# Minibinder swaps against a Thermoflexus single-stranded DNA-binding protein

The target was the single-stranded DNA-binding protein from Thermoflexus sp.

Target sequence: MTDDGGVRFPSNLDVKAGRIVGDDARAFRTRSGGIRIAFRIAVPRAGGQPPKRDRSGKPLPYDFFTVVAYGERWLSLLPRLKRGSKVLVMGWTQSRDLDDGRVVVETVAERIAVLDTGSLDHPPPPAEMARIEEE

Starting binder sequence: DLVGSLEELAERIARDLGLEPRNPERDARRKRRMREALREVLEEAAASSSSASSTVEFAQRIKRIIYEYVFDVADEQNQ

Here is the predicted structure of the unmutated complex.
Amino acid sequence: MTDDGGVRFPSNLDVKAGRIVGDDARAFRTRSGGIRIAFRIAVPRAGGQPPKRDRSGKPLPYDFFTVVAYGERWLSLLPRLKRGSKVLVMGWTQSRDLDDGRVVVETVAERIAVLDTGSLDHPPPPAEMARIEEE
Amino acid sequence: DLVGSLEELAERIARDLGLEPRNPERDARRKRRMREALREVLEEAAASSSSASSTVEFAQRIKRIIYEYVFDVADEQNQ
């Protein structure tokens, strides 16, 4: 099913593949009463990117991104969006102001595909680094 | 040609993600639709005035077409 919600080929096209980390995807109710699904993904760094290390100097070759999806149509996918699942996400990047003045940057999903349901051979990064910001 | 090269890229992306089309006839139709969409964008790009913002927008349209194919393969695999 293609969602043709009026996207006019903007210069803001975001595509990411990664594994869900921290917690399973969660559903929230928005201020307008709609549904918001949220989760974080760990995206491995490619060979051309700068090395990344944690505070101890240990390699941490991942970037962590928050993915959000709006609307009730996503509820049927929610049970498959478990910690460790590998997903492909296409949508756009947006910034959002929080009530306390912070700004968050999120990938807003237009399409999500679950590529596999997780693997013990590729454990996710520590949960504290993958926490979802509540809104 | 460029359309063929972009189709090969789309196939490689799907393969790198572990995706395999299950139905050859359906996959041929997906590829035909992708080639037509790519051709249309490239013809439009060749006909337009060259500006930096226009070029980026054409590139993003091409990226979307490629990933629509990849997502359609993934959707078939889940059926």

Every structure and binding effect described here was predicted by computation, not measured.

## Mutant 1

The predicted binding outlook for the binder swaps E57Q, R61K and A74R was strongly negative against the starting design, the first incumbent. The mutant could not be placed reliably. On the binder's third helix, E57 and R61 had made no stable contact, while A74 had grazed target A113. A bulky arginine there may have crowded the interface.

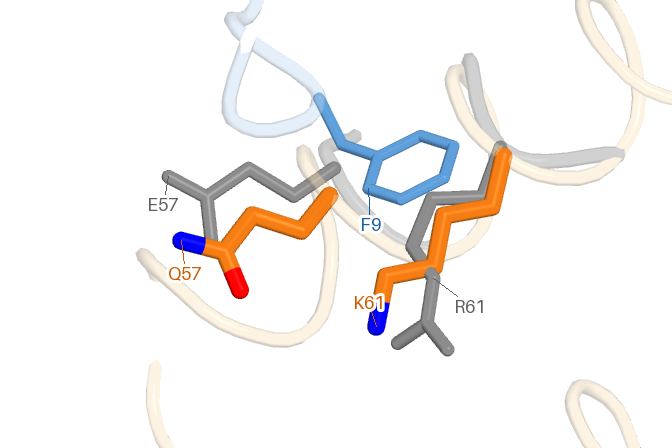
E57Q and R61K overlaid on the incumbent's pose near target F9, with old side chains gray, new ones orange and target residues blue. The close-ups each come from a single predicted structure, whose polar contacts are dashed; the description keeps to bonds found in a majority of the models.

## Mutant 2

Taken as a whole, the L17I, R61L, R64Y mutant was predicted to bind far less tightly than the incumbent. Binder I17 kept target L88 but lost L115, and binder L61 reached target F9. R64Y traded packing on target L13 and a salt bridge to E110 for packing on V7 and M90. Binder D72 and N78 also lost their links to target R111 and R80, respectively. The new nonpolar contacts apparently did not cover these losses.

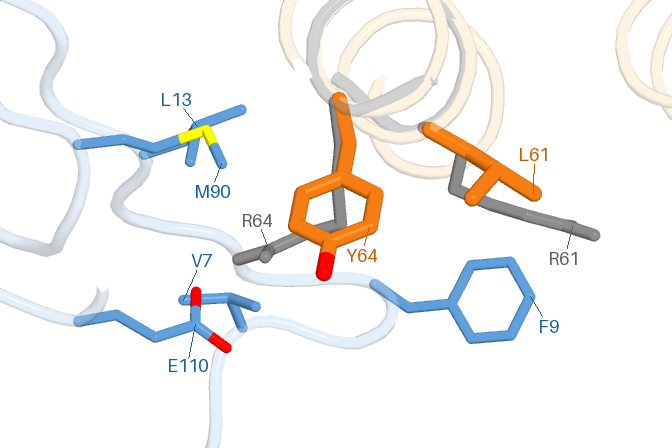
R64Y and R61L with target V7, F9, L13, M90 and E110.

## Mutant 3

R64I and F71Y rendered the binder far less potent in predicted binding, with no dependable pose. Binder F71 had rested on the target's strands, against L88, V89, M90, R111, I112 and A113. A tyrosine hydroxyl may suit that largely nonpolar patch poorly, and isoleucine could not replace the charge of binder R64.

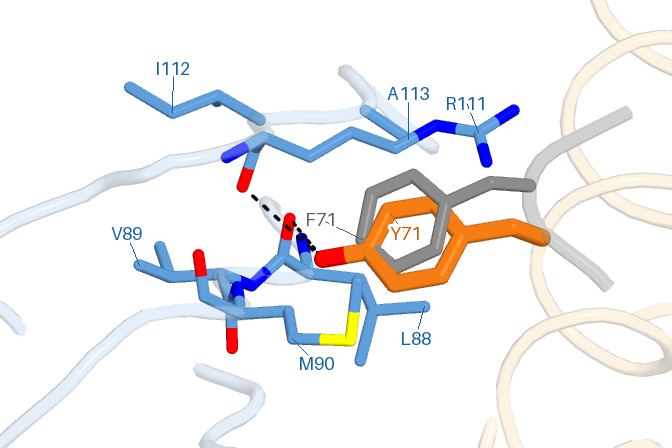
F71Y with target L88–M90 and R111–A113.

## Mutant 4

The computed affinity class for R64K with F71L was severely compromised. No convincing complex emerged. Lysine preserved the charge that had paired with target E110, so suspicion fell on losing the broad ring of binder F71, although neither swap was tested alone.

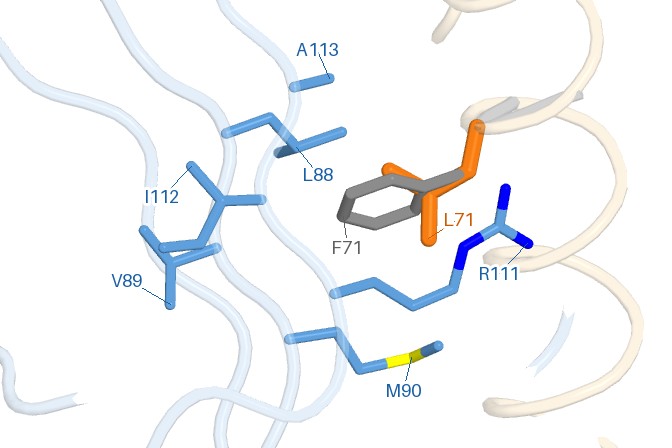
F71L overlaid on the incumbent's pose, with target L88–M90 and R111–A113.

## Mutant 5

With R61F, F71L and D75E in place, the binder was predicted to underperform the incumbent badly. Its placement was uncertain. The ring at binder position 71 was again missing, and lengthening binder D75 may have disturbed its salt bridge to target R111.

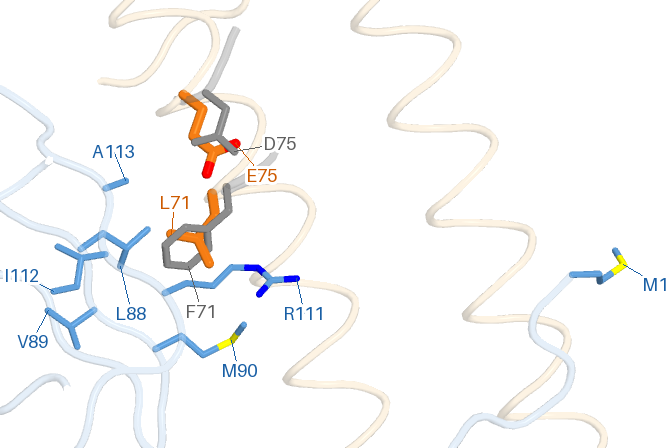
F71L and D75E with target residues including L88, M90 and R111.

## Mutant 6

For Q60L, R61S and D75S, the modelled binding outlook was negative. Binder Q60 had only brushed a target loop, whereas L60 packed against that loop's P10 and S11. Binder S61, E57 and F58 gathered around target F9, and binder R64 reached target M90. However, D75S reduced a salt bridge with target R111 to a glancing touch, which may have outweighed the added packing.

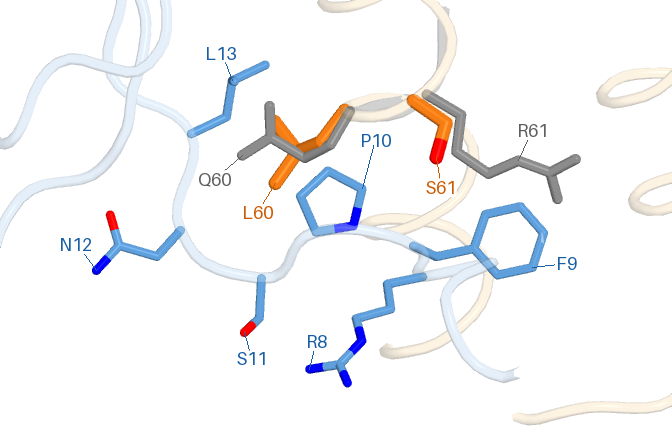
Q60L and R61S beside target R8–L13.

## Mutant 7

The mutant combining L17I, F71Y and D72S was expected to bind much less tightly than the incumbent. It had no trustworthy pose to interpret. The swaps altered two binder side chains that had shared target L88 and removed an acid paired with target R111, so any of them could have contributed.

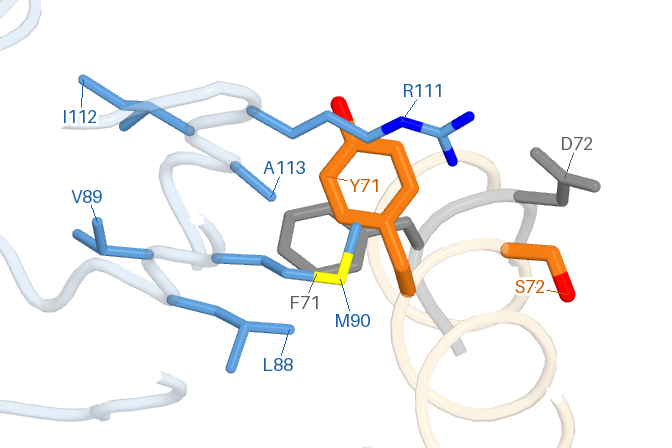
F71Y and D72S with target L88–M90 and R111–A113.

## Mutant 8

E57L, K63I and R64A made the binder far less potent, as modelled. Binder L57 only skimmed target P10. K63I kept packing on target L13 but gave up V15 and a hydrogen bond to the L13 backbone. Binder A64 held neither target L13 nor E110. The long basic side chains probably suited this site by offering both a nonpolar stem and a polar tip.

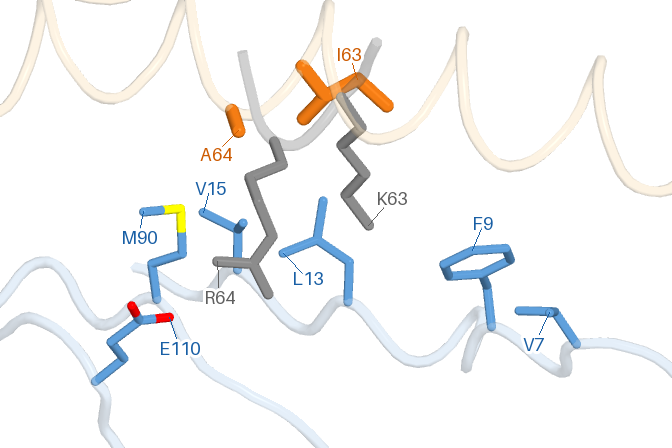
R64A and K63I with target residues including L13, V15 and E110.

## Mutant 9

Predicted affinity for V56D, K63R and D72L was classed as compromised. Binder position 56 stayed out of steady contact. Binder R63 kept the hydrogen bond to the target L13 backbone but lost lysine's packing on L13 and V15. D72L removed a salt bridge to target R111, and binder N78 let go of target R80. Both packing and polar losses plausibly mattered.

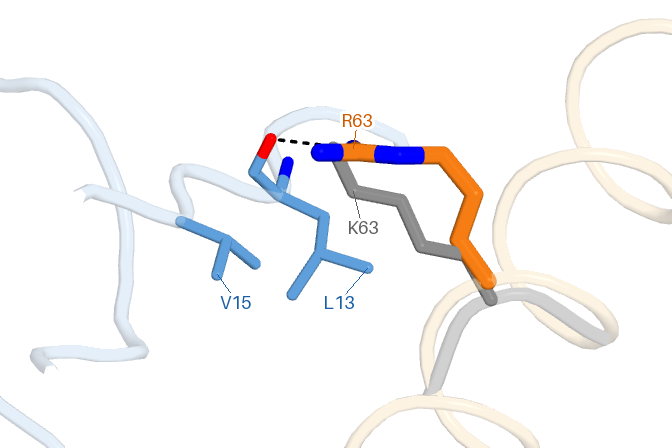
K63R with target L13 and V15.

## Mutant 10

Carrying F71D and D72E, the binder fell far behind the incumbent in predicted binding. No credible docking was found. D72E retained its charge, so the likelier cause was F71D, which put a carboxylate, costly to strip of water, where a ring had covered target L88 and M90.

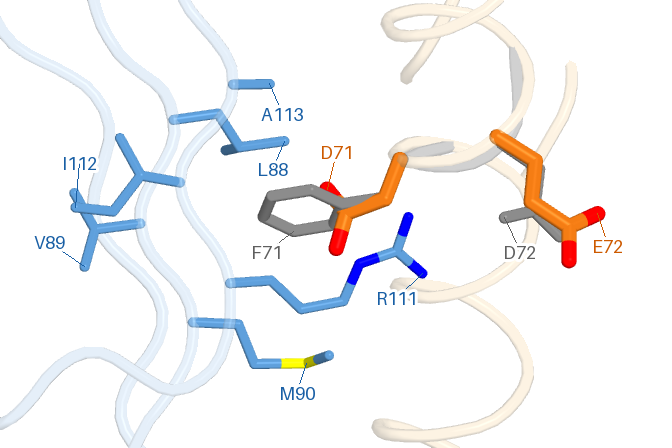
F71D and D72E overlaid on the incumbent's pose, with target L88–M90 and R111–A113.

## Mutant 11

L19K with E68L had a strongly negative computed binding outlook. In a binder loop, K19 still lay against target L115 and added a hydrogen bond to its backbone. E68L kept target M90 but forfeited the salt bridge to R111, possibly the costlier change. Binder R64 also shifted its packing from target L13 to M90, and binder N78 lost target R80.

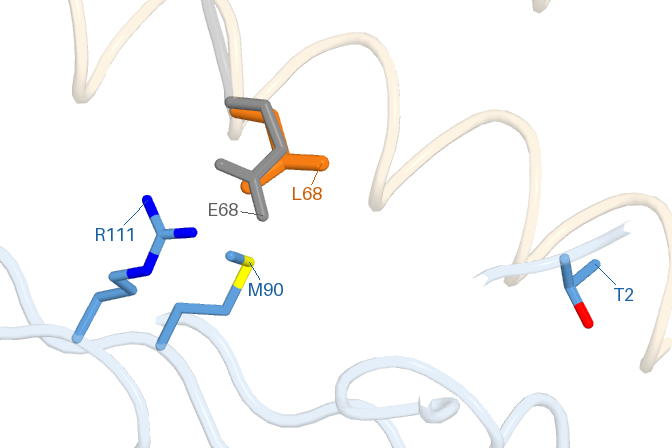
E68L with target T2, M90 and R111.

## Mutant 12

Taken together, K63R and F71L were predicted to give much looser binding than the incumbent's. The pose was unresolved. An earlier mutant with K63R had still docked, which suggested that leucine was a poor substitute for binder F71 on the target's strands.

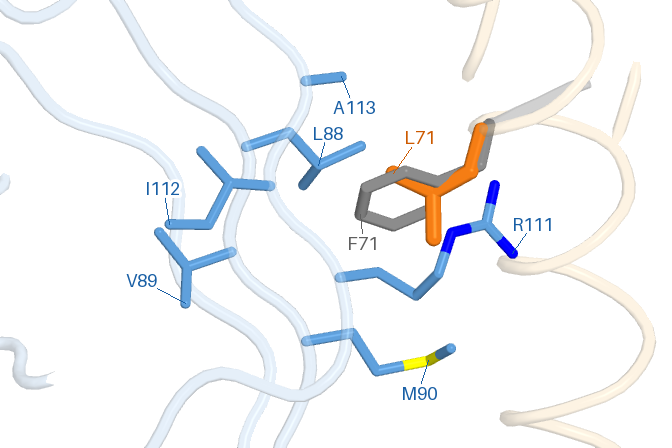
F71L with target L88–M90 and R111–A113.

## Mutant 13

A37G and Q60N rendered the binder more potent in predicted binding, and both were carried forward in a new incumbent. Where binder Q60 had made only fleeting contact, the shorter N60 hydrogen-bonded to the backbone of target P10 and packed against L13. Position 37, on the binder's second helix, made no stable contact either way, so Q60N was the likelier contributor, though it was not isolated. The gain came despite binder N78 losing target R80.

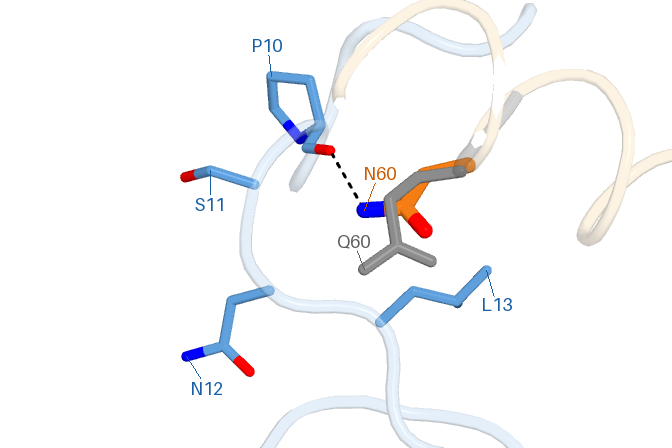
Q60N beside target P10–L13.

## Mutant 14

The predicted binding outlook for K63Y and F71Y was strongly negative against the new incumbent. No reliable arrangement appeared. A rigid ring may have fitted target L13 and V15 less well than flexible lysine, while F71Y again brought a hydroxyl to a position that had faced mostly nonpolar surface.

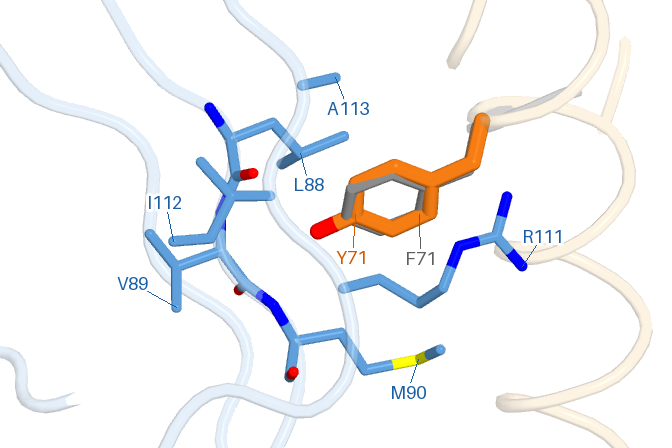
F71Y with target L88–M90 and R111–A113.

## Mutant 15

The L17V, F71H mutant was expected to bind far less tightly than the incumbent. Its position on the target remained unclear. Valine may have been too short to span target L88 and L115, and histidine offered a smaller, more polar ring than phenylalanine.

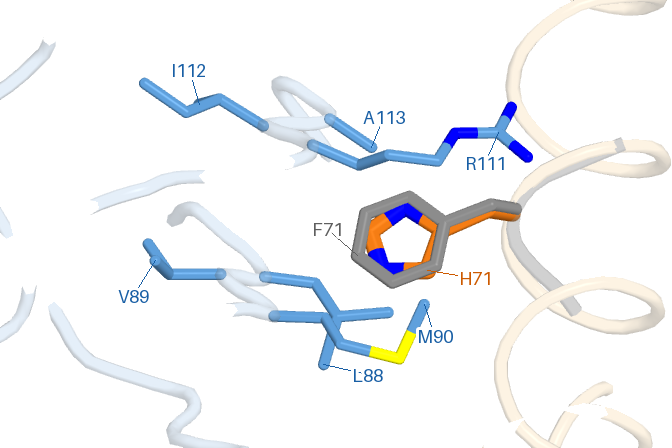
F71H overlaid on the incumbent's pose, with target L88–M90 and R111–A113.

## Mutant 16

E57L, E68D and Q79E made the binder more potent, as computed, and all three passed into the new incumbent. In the previous one, binder E57 had touched target P10, and binder E68 had packed on target M90 without its original salt bridge. Now L57 covered target P10 and S11, and D68 paired with target R111, perhaps because the shorter acid was better placed. Binder position 79 stayed free. Binder Y67 gained target M90, and binder N78 regained target R80. No single swap could be credited.

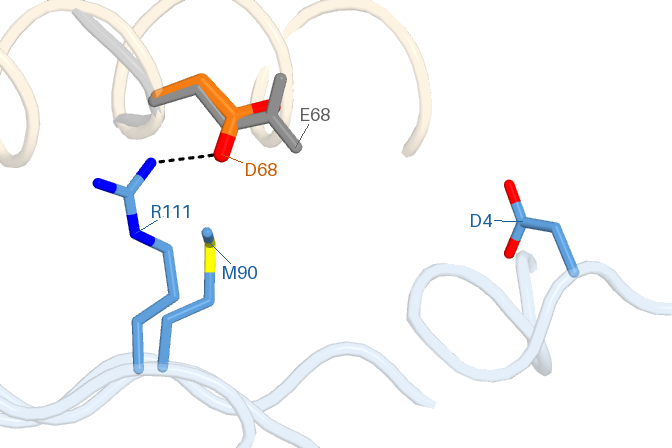
E68D with target D4, M90 and R111.

## Mutant 17

The modelled affinity class for R32A, K63I and D68L was compromised, and the incumbent stayed. Binder position 32 had no lasting contact before or after. K63I again kept target L13 but lost V15, D68L exchanged the salt bridge to target R111 for packing on M90, and binder R64 slipped off target L13. Nonpolar contact seemed a poor trade for the charge pair.

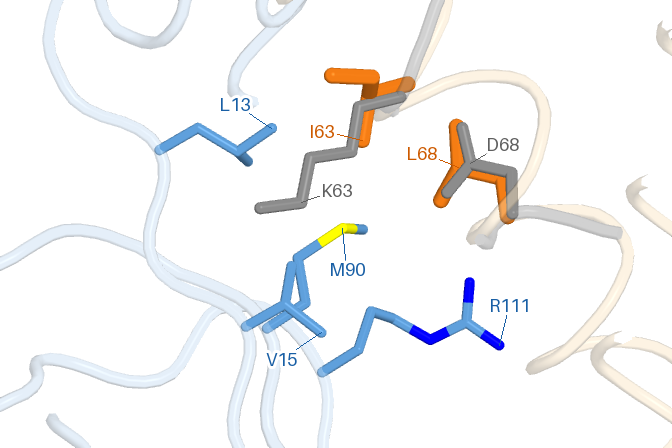
D68L and K63I with target L13, V15, M90 and R111.

## The best design

Mutant 16 was best overall. It carried A37G, E57L, Q60N, E68D and Q79E, had a confidently modelled interface, and was predicted to bind far better than the start.

Final sequence: DLVGSLEELAERIARDLGLEPRNPERDARRKRRMREGLREVLEEAAASSSSASSTVLFANRIKRIIYDYVFDVADEQNE

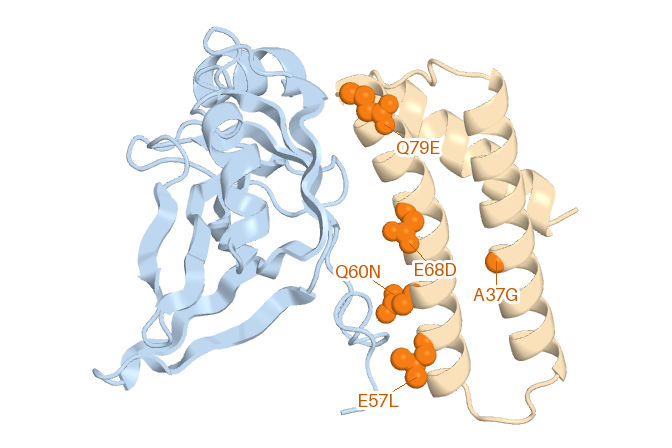
The final complex, with the target pale blue, the binder pale orange and side chains that differ from the start as orange spheres.

## What this target wants

The predictions favored phenylalanine at binder position 71, on the target's strands around L88, M90 and A113. Binder Y67, L17 and L19 extended that nonpolar cover to target V15 and L115. Every mutant with tyrosine, leucine, histidine or aspartate at 71 fared far worse, though each carried other swaps.

They also favored aspartates at binder positions 68, 72 and 75 around target R111, binder K63 along target L13 and V15, and binder R64 paired with target E110. At the target's P10–L13 loop, a short amide at binder position 60 and a leucine at 57 accompanied the gains. The hydrogen bond from binder N78 to target R80 appeared dispensable.

The predictions argued against replacing binder F71, putting beta-branched residues at 17 or 63, or giving up salt bridges for extra nonpolar packing.